# Fitting a minibinder to a charged site on cytidylate kinase

The site on bacterial cytidylate kinase considered here poses an awkward chemical problem: arginines and lysines crowd alongside acidic side chains and patches of tyrosine and isoleucine. A charged group gives up water when it is buried, so it needs a partner in return, while a hydrocarbon needs a surface that matches its shape.

Nothing was tested at the bench; all structures and binding outcomes here were computed.

The target sequence: MNKDQKFVITIGRERGSGGRMVGKELARRFHIHYYDREILACASKELDVDEAYLSSIDERSMNFMQNVFPVAYGGSGAAFNYVTTEAELIGVQSRLICEFASSRSCVIVGRCADYLLRDNPNCIRIFLSSDMEDRIEHISEIYGVSKEDAKKKIKKMDKDREKYYRSVTGMDWADARSYDLCLNTSLMGIQKSCDLVEEAVRIFLKARGIDPQISAIQD

The starting minibinder, 94 residues long: GERERERENLMDYILYILLAVDQAISELEDKDGDDGYYDDDLEEFEEIREQLIKLFEKVASDDDVDLKRIEEMADDLFEDFEDRLDFIEFRRFQ

The predicted pose of the binder on its target:
């Protein structure tokens, strides 16, 4: 009897809560794939003009690029070029995310993946928030702006994300009822937050008879 | 050794994000009409580009820089870039 051993962790998040940091660390701890945006793969097609530069990069640098620009998603640029309606765009993104999750265990940050994979019985949906003061400090450092300007930027980023999520899903992006676990990362910091989420995932997997080692990336 | 390899890999990572941002700016400028539809998006991309250039220069010039912290900052800027691309594509078809 083949029981599906693949699982997916989806992470919704407030800007500045450490969502990508938690997501990448969970992927490392479980030895599973981290889904990143296909736009880099599409954008890197334009690098054909700079092939002389790319050929000068040693093999180690190319491995670093492959972690950022996964080769397996060679269709995303084509989707941008010929998708003509909102329904077509959402359908392509949904298909890509569902295909990725169906073939491997993975972590997906954003992309409405919590909604797109909501009927997957092996999906655990996480939402990360953090205190406004910590978010302001983080954004102020990254953009080199005042705390007042960082606060304005955060409000705009969250508003844009909420609009996008509502347009795709019809639901509220930060509604706790849409997730299996909600965590404020300011309470215990990123590392302890990863510890807590990891434990929650392991409890979830055990309850479903999923052994995470079976679908882990092999050396 | 390992620190110099890590430093070179990080510089390559930042450079490839910069190239993606530059390409996105070029595409939006080609599509931007007289109505300024993409003005706010272009401003955000140029802001991201400016900060990525500063990160690249810091890695290139400071032997003692915290490479992990710089990578985290580059990741965050890249995430903002990716989110804006999603918003633009979705908005374009409404």
């Amino acid at each position: 009897m083949n029981k599906d051993q693949k699982f997916v962790i989806t992470i919704g998040r407030e800007r500045g809560s450490g969502g990508r940091m938690v997501g990448k660390e969970l992927a490392r701890r479980f030895h599973i794939h981290y889904y990143d945006r296909e736009i880099l793969a599409c954008a890197s097609k334009e690098l054909d003009v700079d092939e002389a530069y790319l050929s000068s990069i040693d093999e180690r640098s190319m491995n670093f690029m492959q972690n950022v620009f996964p080769v397996a998603y060679g269709g995303s640029g084509a989707a941008f070029n010929y998708v003509t309606t909102e329904a077509e765009l959402i359908g392509v993104q949904s298909r890509l995310i569902c295909e990725f999750a169906s073939s491997r265990s993975c972590v997906i940050v954003g992309r409405c993946a919590d909604y797109l994979l909501r009927d997957n019985p092996n999906c655990i949906r996480i939402f990360l928030s953090s205190d406004m003061e910590d978010r302001i400090e983080h954004i102020s450092e990254i953009y080199g702006v005042s705390k007042e300007d960082a606060k304005k930027k955060i409000k705009k980023m969250d508003k844009d994300r909420e609009k996008y999520y509502r347009s795709v899903t019809g639901m509220d992006w930060a509604d706790a009822r849409s997730y299996d676990l909600c965590l404020n990362t300011s309470l215990m910091g990123i590392q302890k937050s990863c510890d807590l989420v990891e434990e929650a995932v392991r409890i979830f997997l055990k309850a479903r008879g999923i052994d995470p080692q079976i679908s882990a990336i092999q050396d | 050794g390992e620190r110099e390899r890590e430093r070179e890999n990080l510089m390559d990572y930042i450079l490839y994000i910069l190239l993606a941002v530059d390409q996105a700016i070029s595409e939006l400028e080609d599509k931007d009409g007289d109505d300024g539809y993409y003005d706010d998006d272009l401003e955000e991309f140029e802001e991201i580009r400016e900060q990525l250039i500063k990160l690249f220069e810091k890695v290139a010039s400071d032997d003692d820089v915290d490479l992990k912290r710089i990578e985290e900052m580059a990741d965050d800027l890249f995430e903002d870039f990716e989110d804006r691309l999603d918003f633009i594509e979705f908005r374009r078809f409404q």

A script chose the edits, all in the binder, and each mutant was built on and compared with the best design so far.

## Arg5Tyr/Asp12Thr/Met73Tyr/Asp83Ala

The Arg5Tyr/Asp12Thr/Met73Tyr/Asp83Ala mutant ranked far worse than the start. On the binder's third helix, Asp83 had formed salt bridges with target Arg13 and Arg161, which alanine could not do, a likely cost. Tyr73 stayed against target Ile142 and added a hydrogen bond to Glu141. Positions 5 and 12 made no lasting contact.

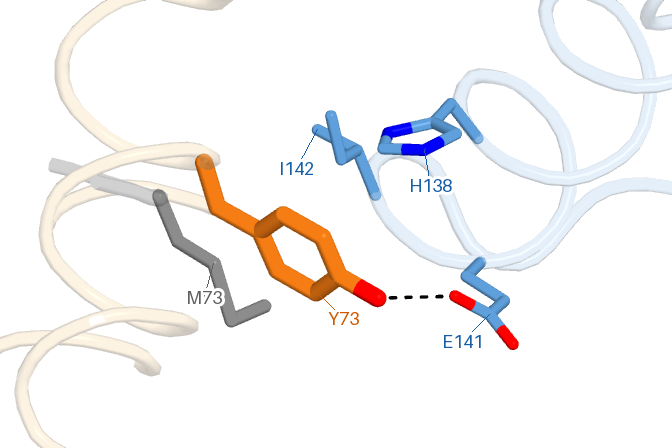
Met73Tyr beside target His138, Glu141 and Ile142, with the old side chain gray, the new one orange and target residues blue. Here and below, any dashes link polar atoms that lie close in one sampled model; the text goes by what most predictions agree on, which may be fewer bonds.

## Arg5Thr/Arg69Asn/Asp80Leu

With Arg5Thr/Arg69Asn/Asp80Leu, predicted affinity was much lower. The mutant could not be placed reliably, leaving its contacts unknown. The edits removed third-helix charges that had been paired: Arg69 with target Glu141, and Asp80 with target Arg15. Asp80 had also hydrogen-bonded to target Tyr143, which a leucine side chain cannot do.

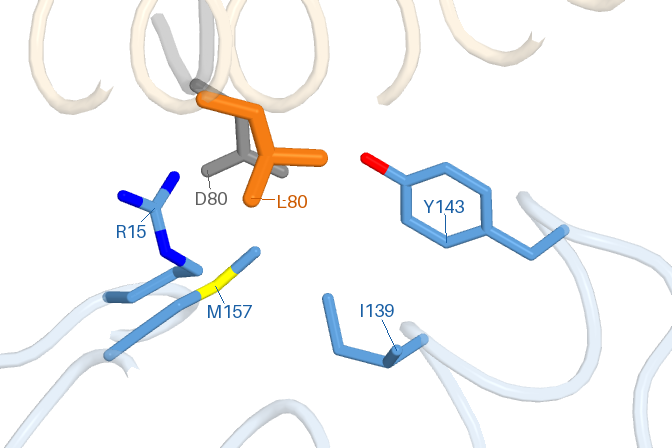
Asp80Leu with target Arg15, Ile139, Tyr143 and Met157.

## Leu19Arg/Leu55Tyr/Phe87Met

The modelled interface improved with Leu19Arg/Leu55Tyr/Phe87Met, and these edits were carried forward. On the second helix, Tyr55 hydrogen-bonded to the backbone of target Ile142, where leucine had made no lasting contact. Flexible Met87 lay against target Asp160, Arg161 and Tyr164, as phenylalanine had, and Arg19 found no partner. The binder also shifted, bringing its first helix against target Phe64, Asn67 and Val68, so the new hydrogen bond was only one possible cause.

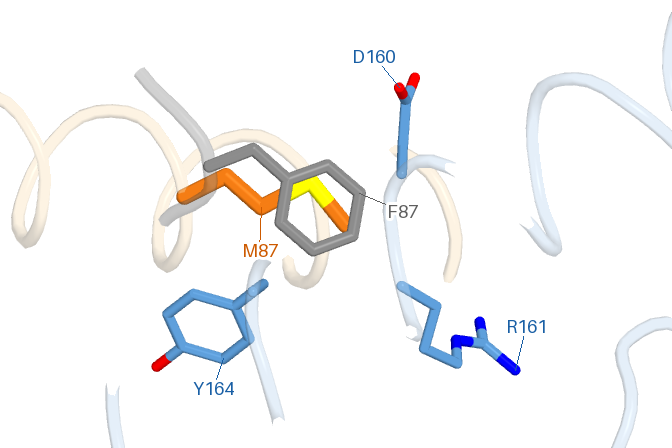
Phe87Met against target Asp160, Arg161 and Tyr164.

## Ala24Phe/Gln51Tyr/Asp86Ile

Ala24Phe/Gln51Tyr/Asp86Ile ranked far worse. Asp86 had paired with target Arg37 and hydrogen-bonded to Gln93; isoleucine instead put hydrocarbon against target Val68, Tyr164 and the charged Arg111, probably a poor exchange. Tyr51 preserved glutamine's contacts with target Tyr143, while Phe24 reached target Ala79 as the first helix moved.

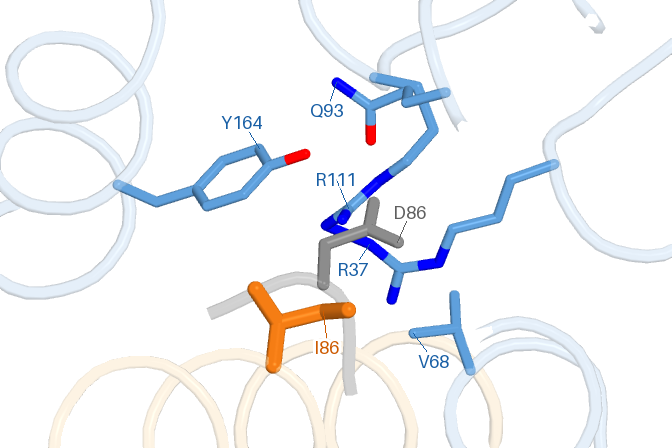
Asp86Ile among target Arg37, Val68, Gln93, Arg111 and Tyr164.

## Ile48Ala/Arg69Ala/Glu72Arg/Leu77Phe

Under Ile48Ala/Arg69Ala/Glu72Arg/Leu77Phe, the modelled interface deteriorated sharply. The alanines gave up Ile48's contact with target Tyr143 and Arg69's salt bridge to target Glu141. Arg72 spread from target Met21 to His138 and Ile190, and Phe77 kept leucine's partners, target Ile142 and Tyr143. The larger side chains apparently could not offset the losses.

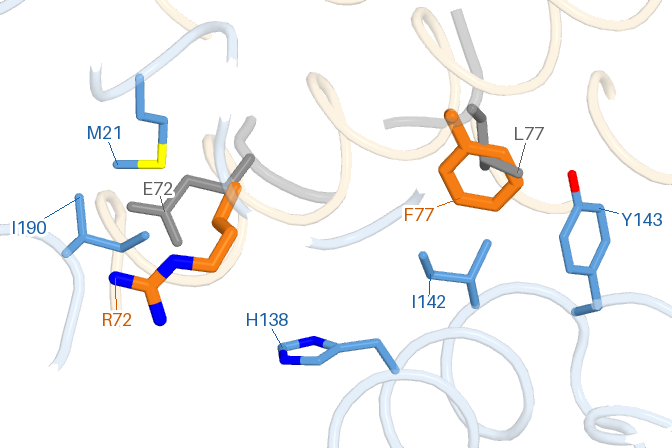
Glu72Arg and Leu77Phe with target Met21, His138, Ile142, Tyr143 and Ile190.

## Tyr16Phe/Asp75Glu/Glu89Gln

Predicted affinity was about the same for Tyr16Phe/Asp75Glu/Glu89Gln, which was not kept. The longer Glu75 retained the salt bridge to target Lys24 and also reached Arg20. However, Phe16 lacked the hydroxyl that had bonded to target Glu38, and Gln89 left target Ser61, Phe64 and Met65 for Phe80. Gains and losses may have cancelled.

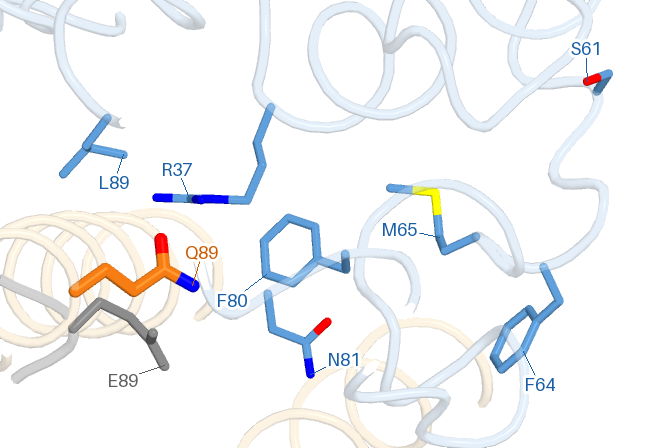
Glu89Gln with target Ser61, Phe64, Met65 and Phe80.

## Tyr13Glu/Leu28Phe/Asp80Ala/Glu82Asp

The Tyr13Glu/Leu28Phe/Asp80Ala/Glu82Asp mutant ranked worse. It had new ion pairs: Glu13 with target Arg20 and Lys24, and Asp82 with target Arg13 and Arg37, besides the existing link to Arg111. Phe28 had no partner. But Ala80 only grazed target Arg15 and Tyr143, suggesting that charges elsewhere could not replace a carboxylate positioned to serve both.

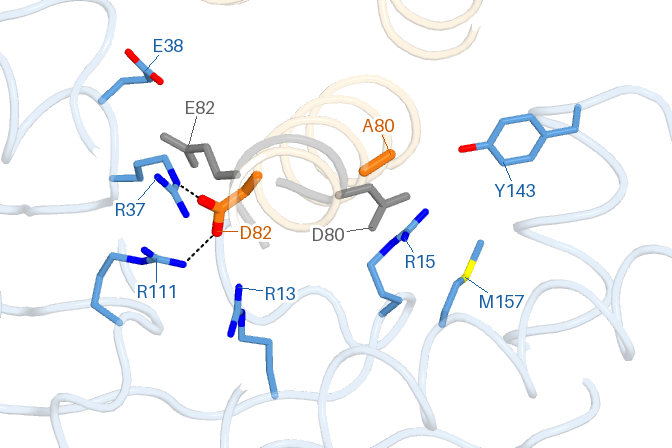
Glu82Asp and Asp80Ala with target Arg13, Arg15, Arg37, Arg111 and Tyr143.

## Glu27His/Asp86Glu/Glu89Leu

Glu27His/Asp86Glu/Glu89Leu left the ranking essentially unchanged and was set aside. Glu86 paired with target Arg111 in place of Arg37 and hydrogen-bonded to Gln93 and Tyr164, so an acid still met an arginine. His27 and Leu89 traded their contacts around target Phe64 for others, with target Leu47 and with Ala43 and Glu46 respectively.

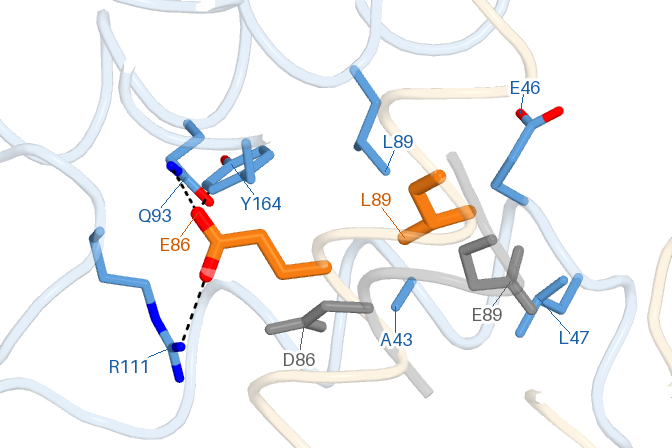
Asp86Glu and Glu89Leu with target Ala43, Glu46, Gln93, Arg111 and Tyr164.

## Ala20Gly/Glu47Asp/Asp83Asn

Predicted affinity was lower with Ala20Gly/Glu47Asp/Asp83Asn. On the second helix, Asp47 kept glutamate's contact with target Tyr143 and its salt bridge to Lys153. Asn83, shaped like aspartate but neutral, lost the pairing with target Arg13 and Arg161, which pointed to charge as the useful property. Gly20 hardly met the target, though glycine may have loosened the first helix.

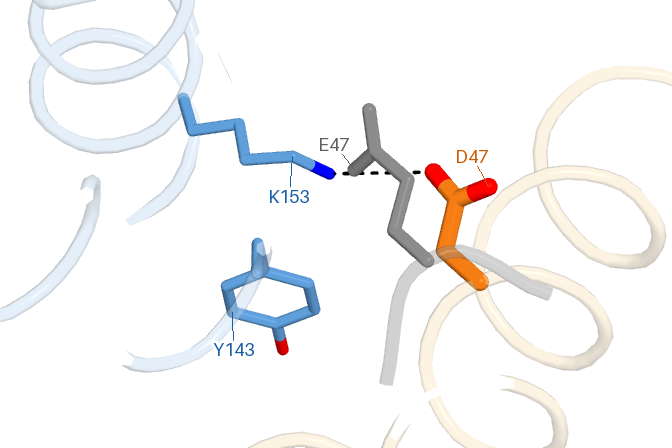
Glu47Asp beside target Tyr143 and Lys153.

## Glu27Lys/Asp75Glu/Phe93Ile

For Glu27Lys/Asp75Glu/Phe93Ile, the modelled interface was about as good as before, and the best design so far stood. Glu75 again bridged target Arg20 and Lys24. Lys27 lost touch with target Phe64 and Asn67, and Ile93, near the binder's end, left target Asp58 and Ser61 to skim Ala87 and Ile90. These outlying contacts seemed fairly expendable.

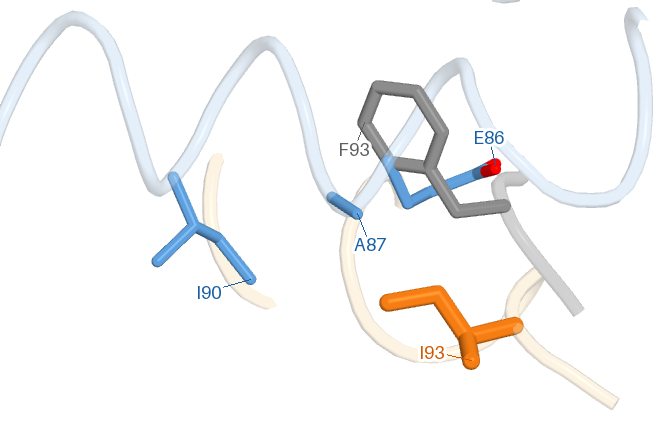
Phe93Ile near target Glu86, Ala87 and Ile90, with the old binder overlaid on the new pose.

## Gln51Leu/Asp86Gln/Phe93Lys

Gln51Leu/Asp86Gln/Phe93Lys ranked worse. Neutral Gln86 hydrogen-bonded to target Arg111 but gave up the salt bridge to Arg37, plausibly a weaker arrangement. Leu51 still leaned on target Tyr143, without glutamine's hydrogen bond to its backbone, and Lys93 made no lasting contact.

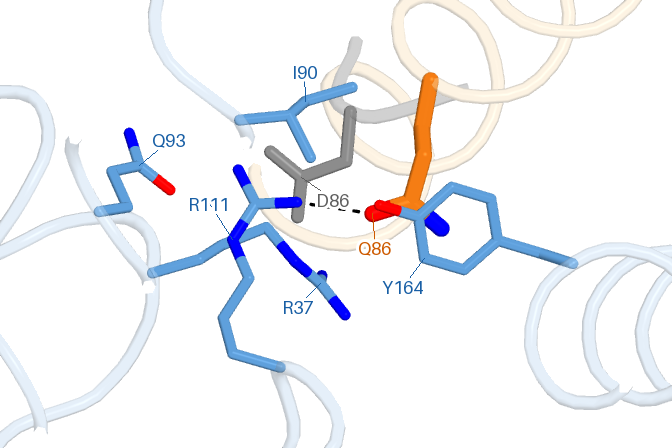
Asp86Gln among target Arg37, Ile90, Gln93, Arg111 and Tyr164.

## Asn9Lys/Ala20Lys/Asp75Glu/Glu82Phe

With Asn9Lys/Ala20Lys/Asp75Glu/Glu82Phe, predicted affinity was higher, making this the best design so far. Glu82 had paired with target Arg20 and Arg111; Phe82 instead lay across target Arg37, Glu38 and Ala41. Charged side chains have hydrocarbon stems, which may have suited the ring, and binder Asp76 and Glu79 took over the pairing with target Arg20. Lys20 touched target Val71, Glu75 paired with target Lys24, and Lys9 had no partner. No single edit could be credited.

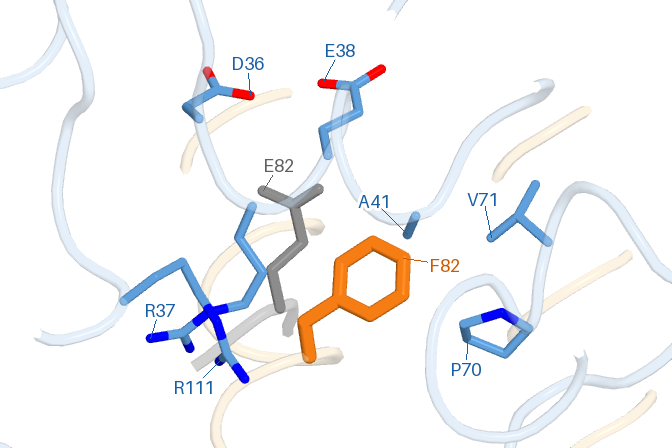
Glu82Phe with target Arg37, Glu38, Ala41 and Arg111.

## Gln23Thr/Asp86Phe/Phe93Ser

The modelled interface deteriorated with Gln23Thr/Asp86Phe/Phe93Ser. Phe86 rested against target Ile90 and Tyr164 but surrendered aspartate's salt bridges to Arg37 and Arg111, again suggesting that this position needed an acid. Ser93 lost the ring's contact with target Thr85 and Glu86, while position 23 had been marginal already.

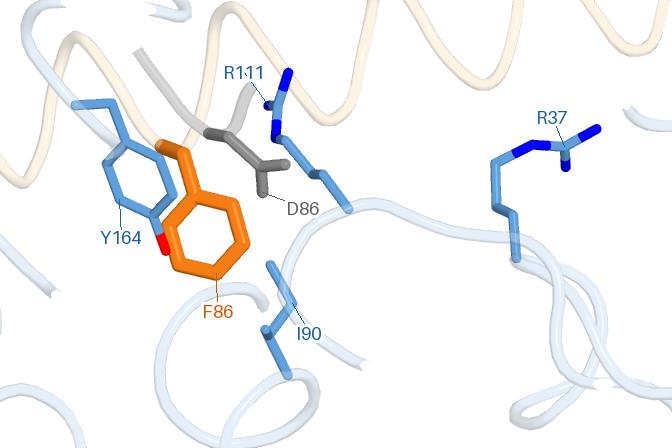
Asp86Phe among target Arg37, Ile90, Arg111 and Tyr164.

## Leu28Glu/Asp83Tyr/Phe90Asp

The Leu28Glu/Asp83Tyr/Phe90Asp mutant ranked worse. Tyr83 covered target Asp160, Arg161 and Tyr164 and hydrogen-bonded to the Arg161 backbone, but could not replace aspartate's ion pair with that arginine. Asp90 hydrogen-bonded to target Ser167, yet put a charge against Tyr164 with no salt bridge to compensate. Either change could have hurt; Glu28 stayed clear of the target.

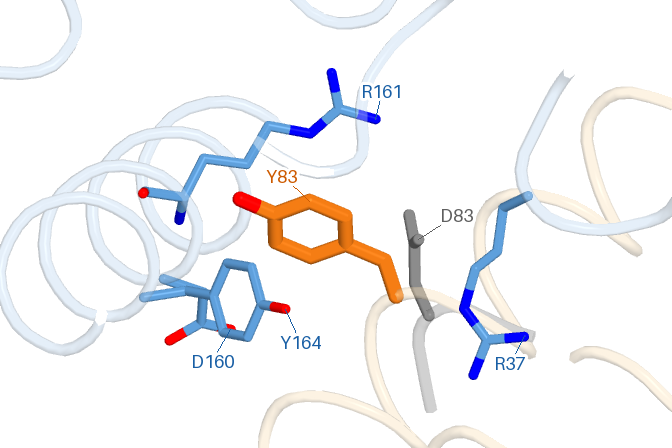
Asp83Tyr with target Arg37, Asp160, Arg161 and Tyr164.

## Tyr13Trp/Glu72Ala/Phe82Ala

Tyr13Trp/Glu72Ala/Phe82Ala had lower predicted affinity. Ala82 still touched target Arg37 but no longer reached Glu38 or Ala41, consistent with the ring having filled useful space. Trp13 also lost tyrosine's hydrogen bond to target Glu38, so the blame may have been shared. Position 72 only brushed the target before and after.

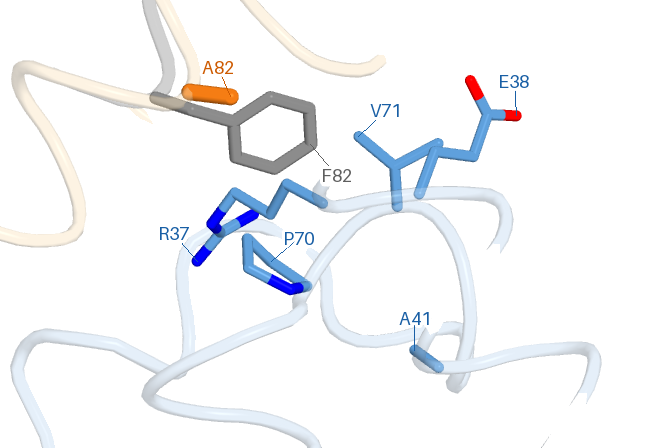
Phe82Ala beside target Arg37, Glu38 and Ala41.

## Tyr55Val/Asp76Leu/Arg92Val

Predicted affinity was far lower for Tyr55Val/Asp76Leu/Arg92Val. Asp76 had paired with target Arg15 and Arg20 and hydrogen-bonded to His138; leucine merely rested against target His138 and Ile142. Val55 lost the hydrogen bond to that isoleucine's backbone, and position 92 had no partner either way. Stripping polar links from one small region probably drove the drop.

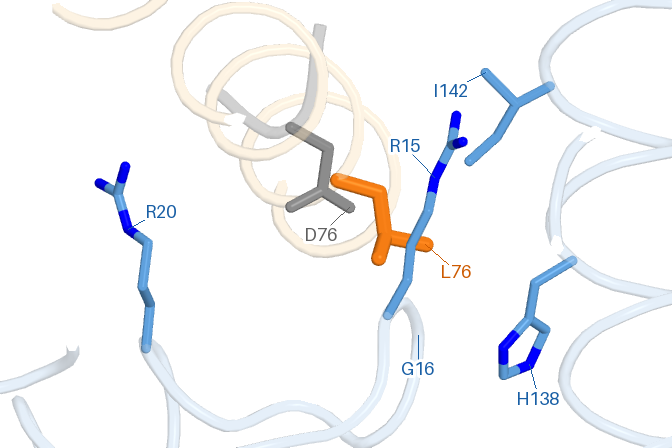
Asp76Leu among target Arg15, Arg20, His138 and Ile142.

## Gln51Val/Met73Tyr/Phe90Leu

Gln51Val/Met73Tyr/Phe90Leu ranked better and became the best design so far. Leu90 nestled against target Lys163, Tyr164 and Ser167, where phenylalanine had met only the serine. Val51 kept contact with target Tyr143 but lost the backbone hydrogen bond. Tyr73 added a hydrogen bond to target Glu141, and binder Tyr55 now reached that residue's backbone too. Met73Tyr had also appeared in the first mutant, whose poor showing therefore more likely came from Asp83Ala.

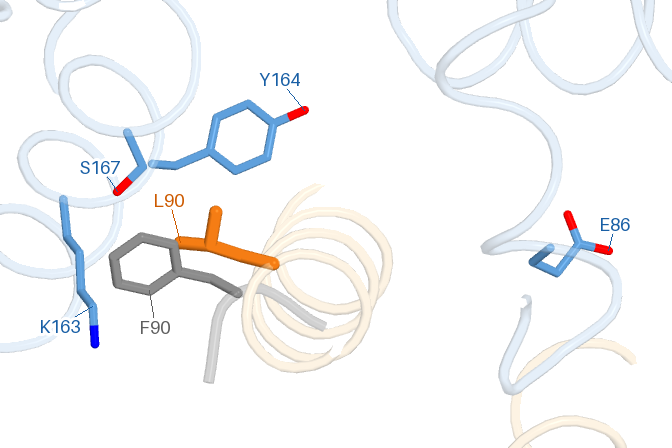
Phe90Leu with target Lys163, Tyr164 and Ser167.

## Ile48Lys/Arg69Trp/Asp86Glu/Gln94Asn

With Ile48Lys/Arg69Trp/Asp86Glu/Gln94Asn, the modelled interface deteriorated severely. Trp69 spread over target Gly16, Gly18, Met21, His138 and Ile190 but abandoned the salt bridge to Glu141. Glu86 held target Arg111 and lost Arg37, while Lys48 and Asn94 gave up faint contacts. Since Asp86Glu had been tolerated earlier, losing Arg69 was the stronger suspect.

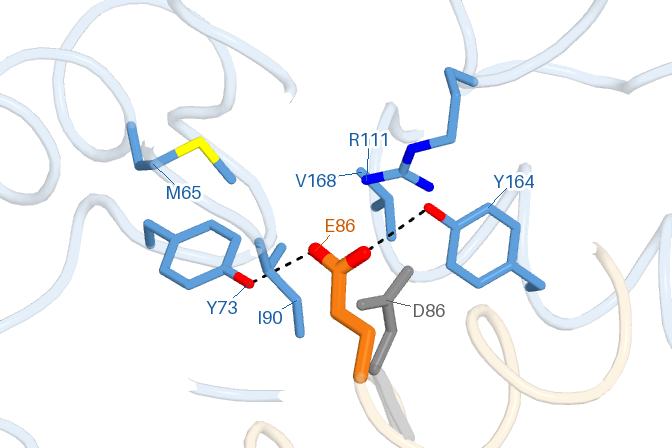
Asp86Glu near target Tyr73, Ile90, Arg111 and Tyr164, with the old binder overlaid on the new pose.

## The final design

The best design overall came from the Gln51Val/Met73Tyr/Phe90Leu mutant and also carried Leu19Arg/Leu55Tyr/Phe87Met and Asn9Lys/Ala20Lys/Asp75Glu/Glu82Phe. It ranked far better than the start, and its interface was predicted with confidence.

Its sequence: GEREREREKLMDYILYILRKVDQAISELEDKDGDDGYYDDDLEEFEEIREVLIKYFEKVASDDDVDLKRIEEYAEDLFEDFFDRLDMIELRRFQ

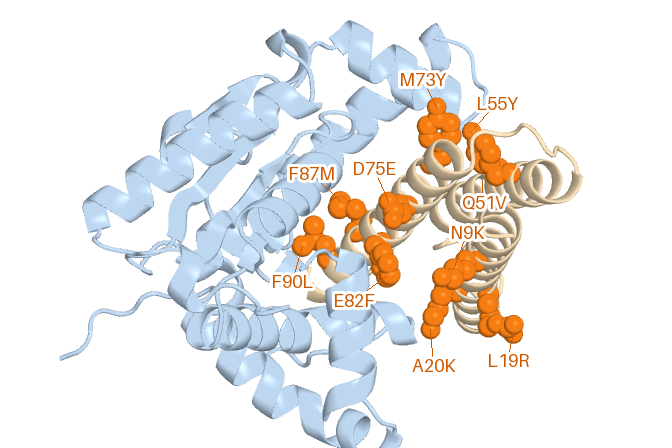
The whole final complex, with the target pale blue, the binder pale orange and side chains that differ from the start as orange spheres.

## What this target wants from a binder

The predictions favored an acidic stripe along the binder's third helix: Glu75, Asp76, Glu79, Asp80, Asp83 and Asp86, facing target Arg13, Arg15, Arg20, Lys24, Arg37, Arg111 and Arg161. Every mutant that neutralized position 76, 80, 83 or 86 ranked worse. Binder Arg69 supplied the opposite charge for target Glu141, and every mutant lacking it ranked far worse.

Around target Glu141, Ile142 and Tyr143, the models favored hydrogen-bonding tyrosines at binder positions 55 and 73, with nonpolar Val51 and Leu77 alongside. They also favored a ring at 82 over target Arg37, Glu38 and Ala41, and methionine and leucine at 87 and 90 along the target helix from Asp160 to Ser167. Because edits came in groups, these individual preferences remain inferences.

The main thing to avoid, by these predictions, was trading a paired charge for a neutral side chain, however much surface it covered. Glu82Phe was the exception, and there neighboring binder acids kept the target's arginines paired.